A nanobody against a Corynebacterium DUF2190 protein

The surface this nanobody covers is a patch of strands and loops on a DUF2190 domain-containing protein from Corynebacterium. The strands mix hydrophobic and charged side chains, while the loops are rich in small residues such as alanine and threonine.

Target sequence: MSAINIVTERGPRTFKAVKDIKGGQIVMAGDGGVEPATADAEKVIGVAITDGGPQTAPEDNNLVVQKPEHVAVAYSGMEVYLETTAQLTFGDKVGADAEGKAKAYSAGSVVGVVTDQAPSATRALVRLD

Starting nanobody: QVQLVESGGGLVQAGGSLRLSCAASGFTESYDDEAWYRQAPGKEREWVAAISRDGDIIRYADSVKGRFTISRDNAKNTVYLQMNSLKPEDTAVYYCNVIKLLSPFHEEHYWGQGTQVTVSA

Computed backbone of the complex, before any changes:
Amino acid sequence: MSAINIVTERGPRTFKAVKDIKGGQIVMAGDGGVEPATADAEKVIGVAITDGGPQTAPEDNNLVVQKPEHVAVAYSGMEVYLETTAQLTFGDKVGADAEGKAKAYSAGSVVGVVTDQAPSATRALVRLD
Amino acid sequence: QVQLVESGGGLVQAGGSLRLSCAASGFTESYDDEAWYRQAPGKEREWVAAISRDGDIIRYADSVKGRFTISRDNAKNTVYLQMNSLKPEDTAVYYCNVIKLLSPFHEEHYWGQGTQVTVSA
């Protein structure tokens, strides 16, 4: 297959959310889809840019605000703002922390690299691997 | 349009306390981190304390741990900095910062005008 991703754009792709996901969380492979990454997650897929999760809404309640069963996920080459559990610095390698947050890399998947020259105390711009 | 109004600064003796407030208006999104920074004369602005949009991450600079407490009243859209055991080294202009996260791809930063805190020996 000479151009295996010709049909797939470089933008976000959709995945089933097997647990509740908020936009901005790092996500990892789960059973049949993606879920929020845990600390040092080894199977990071990317970063959710939309909310999603399993549907359990009552059939007779159309007033319930439903979330999609799928999330759009940003991946390699894209830059996203990630919530951080510690101060990061321009050029740091980034790993997953609990609840799909980011920290300086220690183990698991390399999520990306900080491309924000002056990250705030709680967020950093990260170019995804 | 986000507006930040800081209050609570002033002159206090060492060992005393002040409570800074930052009242925010114009927040229509759920993605706002809030922080306090300070700048002493002749020094660069430094981070003091931060609270994440969900309130589950609260962090302090080492120089203020145990003395300062950041908190938020969501009903009033107001962030507080309780400053106890103040030292002359805490003298600075204190700034409120809000990071409005419009999407995972786009954030905007807002700053207050600053409030002077002066701690006399």

Residues are numbered sequentially along each chain, not by an antibody scheme. Every structure here is computed, and every effect on binding is predicted from those structures rather than measured. Each variant makes several swaps in the working design, the best binder so far, and is compared with it.

1. Q: How do tyrosine 31 to proline, isoleucine 57 to leucine and proline 104 to tryptophan affect binding strength? A: Predicted strength increases. In CDR3, Trp104 keeps proline's backbone hydrogen bond with target Tyr81 and its contact with Ile49. It also bonds to the Ile49 backbone and covers target Gly23 and Gly24, where the absence of side chains plausibly suits a broad ring. In CDR2, Leu57 adds target Glu83, while position 31 in CDR1 makes no lasting contact. All three swaps carry forward.

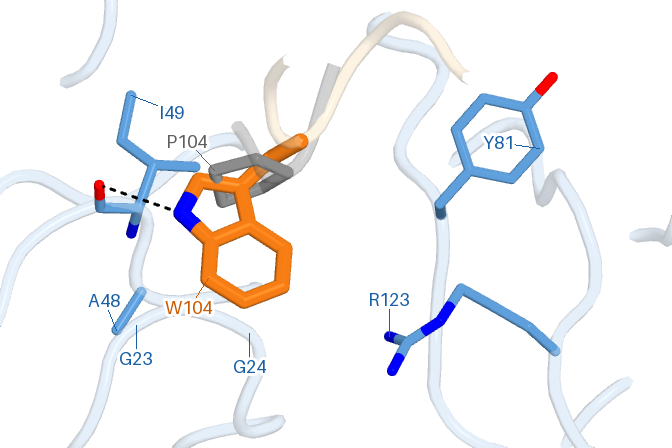
Proline 104 (gray) to tryptophan (orange), with target residues including Gly23, Gly24, Ile49 and Tyr81 in blue. Each close-up shows one of several predicted models, with close polar atoms joined by dashes; the text goes by what most predictions agree on, which may be fewer bonds.

2. Q: Is serine 30 to aspartate with leucine 101 to phenylalanine a gain or a loss? A: A predicted gain. In CDR3, Phe101 rests against target Arg123 but gives up leucine's contact with Tyr81. The binder shifts, and its Asp33 trades a salt bridge with Arg123 for hydrogen bonds to target Ser120 and Ala121. Position 30 stays off the interface, so phenylalanine seems the likelier cause. This becomes the working design.

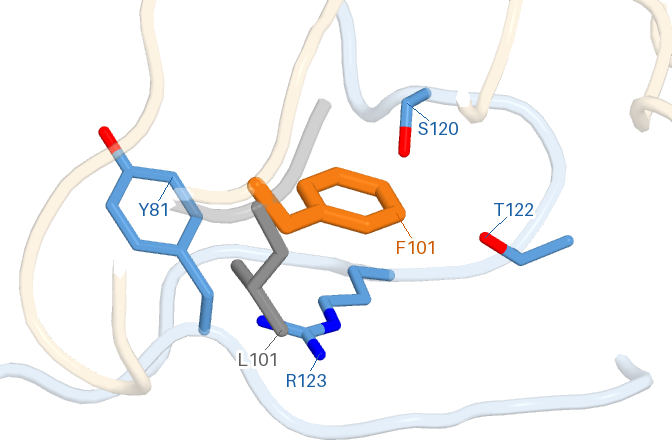
Leucine 101 to phenylalanine, beside target Tyr81, Ser120 and Arg123.

3. Q: Are phenylalanine 101 to leucine, tryptophan 104 to valine and phenylalanine 105 to leucine favourable? A: No, they are predicted to be very unfavourable, and no reliable complex emerges. Three CDR3 rings disappear, including Phe105, which sits against target Pro12, Ile49, Ala74, Met78 and Val80. Smaller side chains may leave that hydrophobic patch poorly covered.

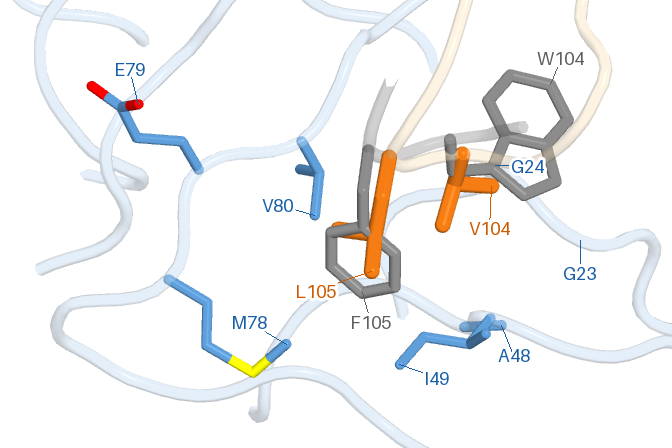
Tryptophan 104 to valine and phenylalanine 105 to leucine, near target Gly23, Ile49 and Val80.

4. Q: What do phenylalanine 101 to leucine and tryptophan 104 to proline mean for target engagement? A: Much weaker engagement is expected. Pro104 keeps the backbone bond with target Tyr81 but uncovers the glycine pair, and Leu101 touches Tyr81 instead of target Arg123. The binder shifts, with its Asp33 leaving target Ser120 for the old salt bridge.

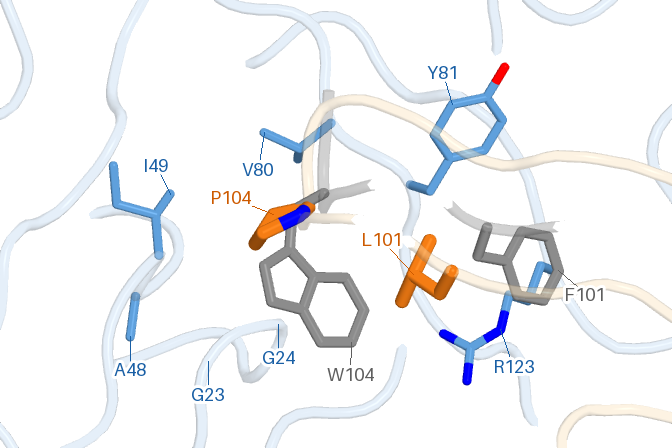
Tryptophan 104 to proline and phenylalanine 101 to leucine, near target Gly23, Tyr81 and Arg123.

5. Q: What is the impact of leucine 57 to histidine and serine 103 to glycine? A: Predicted binding strength is about the same. His57 keeps target Ala121 and Thr122 but loses Thr85. Binder position 103 bonds to target Arg123 through its backbone, which glycine can also do. Neither swap is kept.

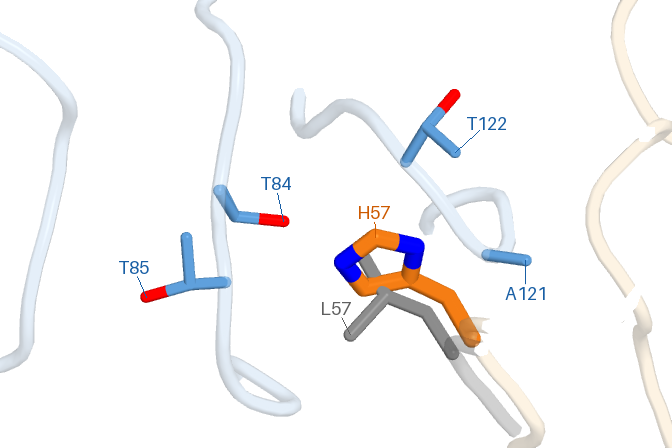
Leucine 57 to histidine, beside target Thr85, Ala121 and Thr122.

6. Q: Do serine 52 to threonine, phenylalanine 101 to isoleucine, phenylalanine 105 to isoleucine and glutamate 107 to tyrosine make a gain or a loss? A: A large predicted loss, with no dependable placement of the binder. Branched isoleucines may be poor substitutes for flat rings against target Arg123 and the hydrophobic patch, though the four swaps cannot be separated.

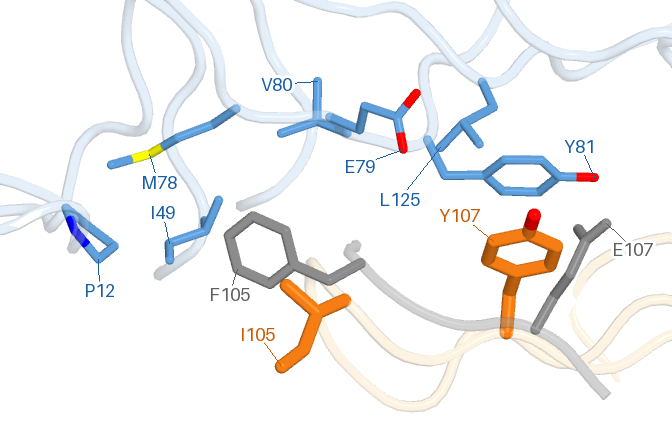
Phenylalanine 105 to isoleucine and glutamate 107 to tyrosine, near target Ile49, Val80 and Tyr81.

7. Q: Do leucine 57 to tryptophan, phenylalanine 101 to tyrosine and glutamate 107 to methionine favour binding? A: No, predicted binding is far worse. Tryptophan might crowd the space leucine occupies by target Thr85, Ala121 and Thr122, but the complex is too uncertain to show a cause.

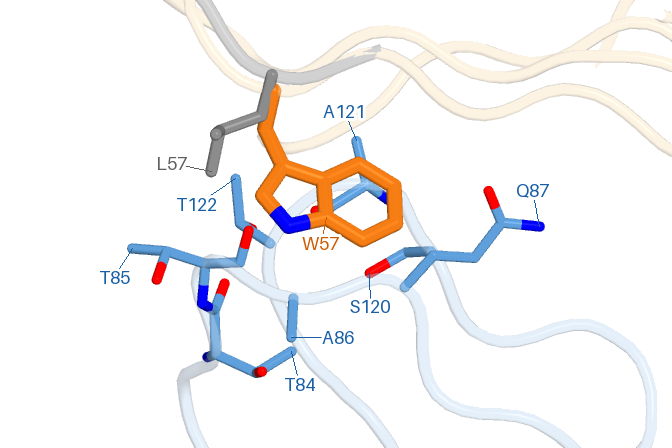
Leucine 57 to tryptophan, laid onto the working design's pose near target Thr85, Ala121 and Thr122.

8. Q: How does engagement respond to phenylalanine 101 to glycine and phenylalanine 105 to leucine? A: It is predicted to weaken sharply, and the binder finds no clear seat. Glycine removes the side chain lying against target Arg123 and may loosen CDR3, while leucine offers the hydrophobic patch less surface.

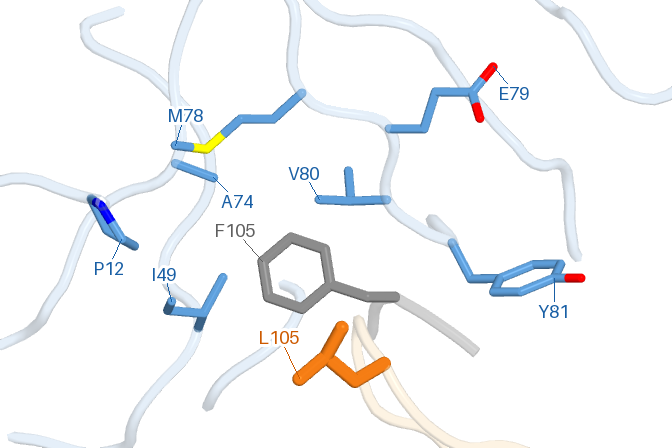
Phenylalanine 105 to leucine, among target Pro12, Ile49, Ala74 and Val80.

9. Q: How do isoleucine 51 to serine, leucine 57 to phenylalanine, arginine 59 to tyrosine and serine 103 to phenylalanine affect binding strength? A: Computed strength falls steeply, leaving no trustworthy arrangement. In the working design, Arg59 of CDR2 hydrogen-bonds to the backbones of target Thr85, Ala86 and Ala121. Tyrosine's single hydroxyl probably cannot replace that network.

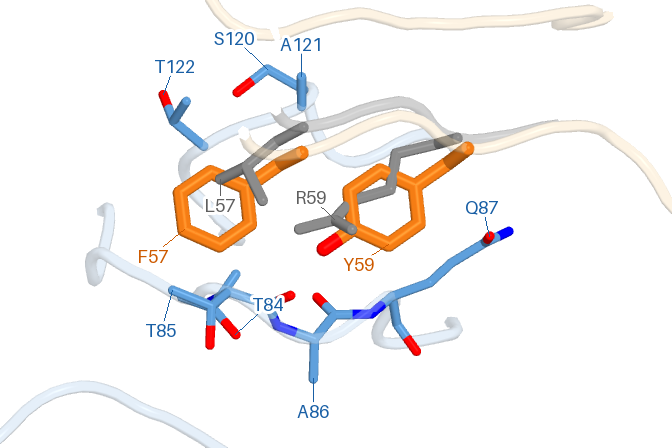
Arginine 59 to tyrosine and leucine 57 to phenylalanine, laid onto the working design's pose near target Thr85, Ala86 and Ala121.

10. Q: Is leucine 57 to proline with glutamate 107 to tyrosine a gain or a loss? A: A large predicted loss. Tyr107 keeps target Tyr81 and adds a hydrogen bond to Arg123, but Pro57 loses target Thr85, and binder Asp33 lets go of target Ala121. Proline's constrained backbone may distort CDR2 enough to outweigh the new bond.

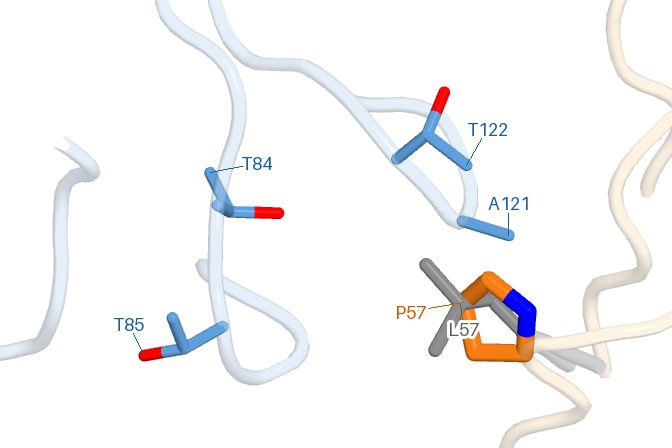
Leucine 57 to proline, beside target Thr85, Ala121 and Thr122.

11. Q: Are leucine 57 to aspartate, isoleucine 99 to serine and tryptophan 104 to proline favourable? A: No, they are modelled as strongly unfavourable. The binder shifts, Asp57 only grazes target Thr122, Ser99 loosens the contact with target Ser120, and Pro104 again exposes the glycines. Lost packing at all three sites is a plausible explanation.

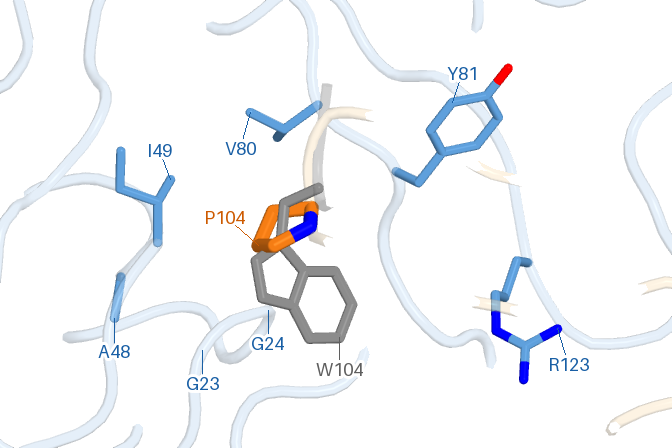
Tryptophan 104 to proline, near target Gly23, Gly24, Ile49 and Tyr81.

12. Q: What follows for engagement from isoleucine 99 to valine, phenylalanine 101 to tyrosine, tryptophan 104 to tyrosine and histidine 106 to arginine? A: Much weaker predicted engagement. Tyr104 covers the glycines but misses target Glu83 and Arg123. Val99 falls short of target Ser120, although Tyr101 bonds to it, and position 106 stays peripheral. Binder Asp33 and Ser103 each lose a hydrogen bond. Simply keeping aromatic rings appears insufficient.

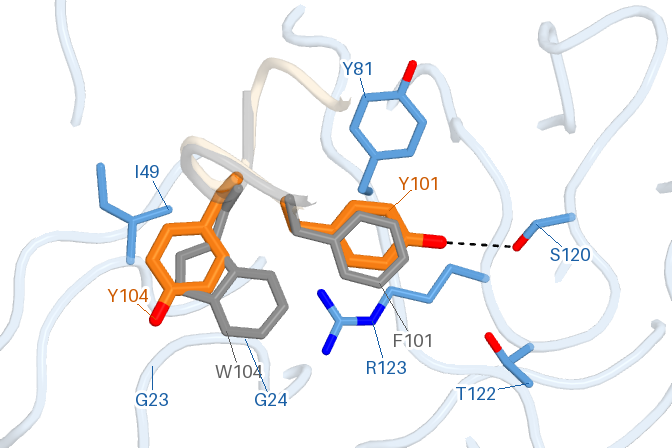
Tryptophan 104 and phenylalanine 101, each to tyrosine, near target Gly23, Tyr81, Ser120 and Arg123.

13. Q: What do aspartate 30 to serine, leucine 57 to isoleucine and phenylalanine 101 to leucine do to binding strength? A: Predicted strength decreases greatly. The binder shifts, taking Ile57 from target Ala121 and Thr122 toward Glu83, and binder Asp33 returns to target Arg123. Variant 4 shares both Leu101 and that return, suggesting that Phe101 helps set the binder's orientation.

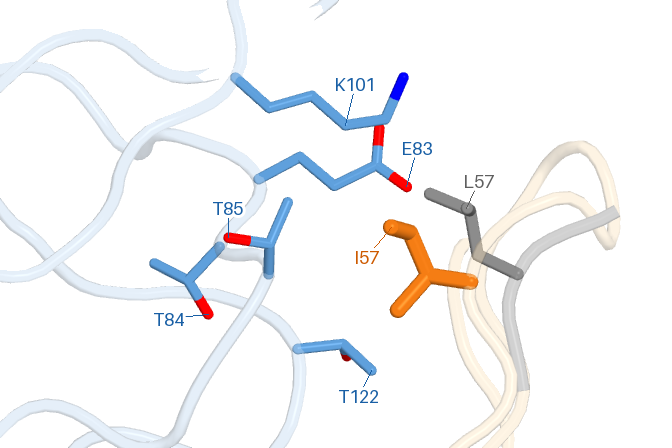
Leucine 57 to isoleucine, with the earlier binder laid onto the new pose near target Glu83, Thr85 and Lys101.

14. Q: Are arginine 53 to tyrosine, aspartate 56 to lysine, isoleucine 58 to threonine and glutamate 107 to glutamine a gain or a loss? A: A predicted gain. Gln107, whose neutral amide can both donate and accept, adds a hydrogen bond to target Tyr81, which binder Phe101 now touches too. Framework Trp47 gains a bond to the backbone of target Pro119, though binder Leu57 loses target Thr85. In CDR2, positions 53 and 56 make no lasting contact and Thr58 only brushes target Gln87, so glutamine is a likely but unproven contributor. All four swaps carry forward.

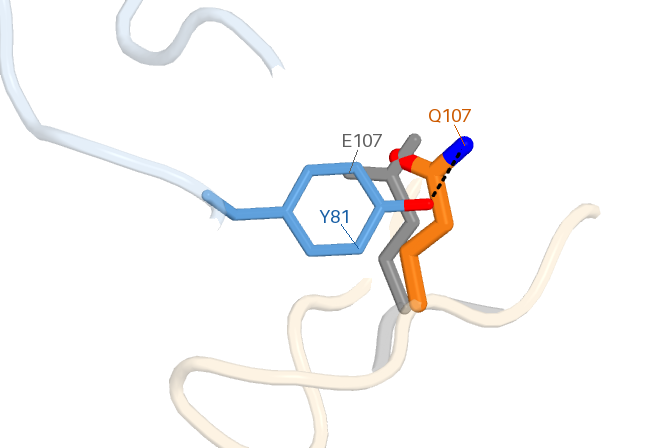
Glutamate 107 to glutamine, beside target Tyr81.

15. Q: Do phenylalanine 101 to glutamine, tryptophan 104 to phenylalanine and phenylalanine 105 to tyrosine favour binding? A: No, the prediction is far worse. Gln101 keeps the same neighbours, but Phe104 loses target Glu83 and Arg123, and Tyr105 loses target Pro12 and Ala74. The smaller ring at 104 may lack reach, and a hydroxyl at 105 may suit the hydrophobic patch poorly.

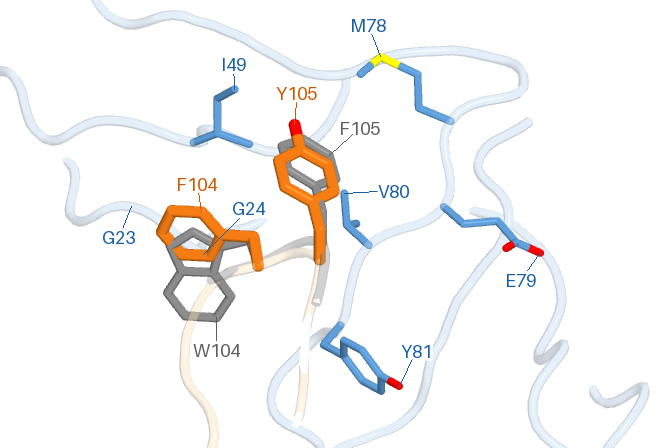
Tryptophan 104 to phenylalanine and phenylalanine 105 to tyrosine, near target Gly23, Ile49 and Val80.

16. Q: What is the consequence of aspartate 33 to tryptophan and phenylalanine 105 to glutamine? A: Engagement is expected to be far weaker, and no convincing complex forms. Bulky tryptophan probably disrupts aspartate's hydrogen bonds to target Ser120, Ala121 and Thr122, while glutamine offers a polar group to the hydrophobic patch.

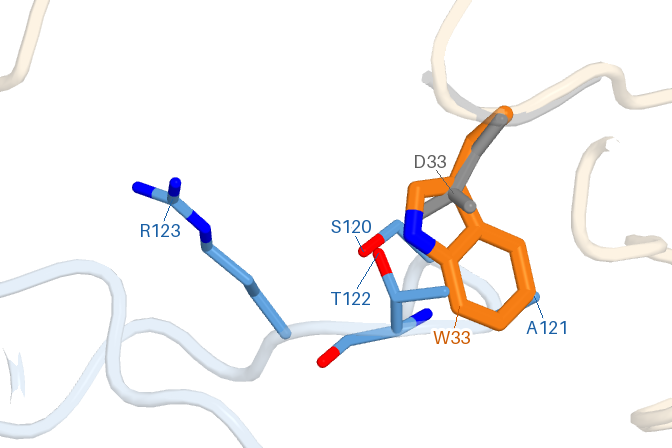
Aspartate 33 to tryptophan, laid onto the working design's pose near target Ser120, Ala121 and Thr122.

The best design is variant 14, which builds on variants 1 and 2. Its interface is confidently modelled, and it is predicted to bind far better than the start.

Final nanobody: QVQLVESGGGLVQAGGSLRLSCAASGFTEDPDDEAWYRQAPGKEREWVAAISYDGKLTRYADSVKGRFTISRDNAKNTVYLQMNSLKPEDTAVYYCNVIKFLSWFHQEHYWGQGTQVTVSA

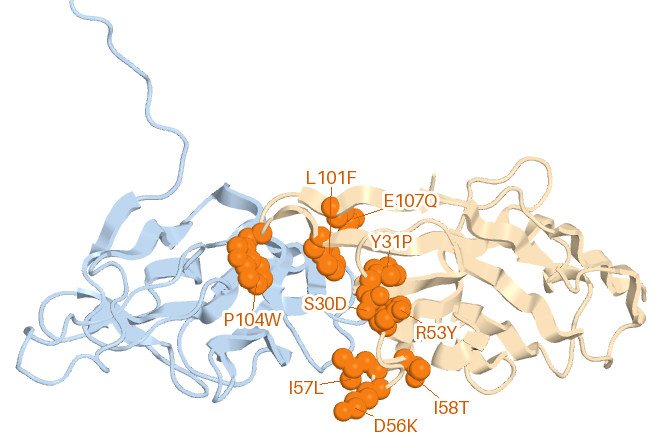
The whole final complex, with the target pale blue, the binder pale orange and side chains that differ from the start as orange spheres.

The predictions favour an aromatic CDR3: Phe101 against target Tyr81 and Arg123, Trp104 across target Gly23, Gly24 and Ile49, and Phe105 on the hydrophobic patch around target Val80. They also favour hydrogen-bonding side chains around that core, with a small Asp33 at the target's Ser120 loop, a long Arg59 reaching the target backbone, and Gln107 beside target Tyr81. Binder position 57 seems to suit a medium side chain such as leucine or histidine.

No swap is tested alone, so the cautions are inferences too. The predictions argue against shrinking the three CDR3 rings or making them more polar, putting large rings at binder positions 33 or 59, shortening binder Ile99, and placing proline, aspartate or a bulky aromatic at position 57.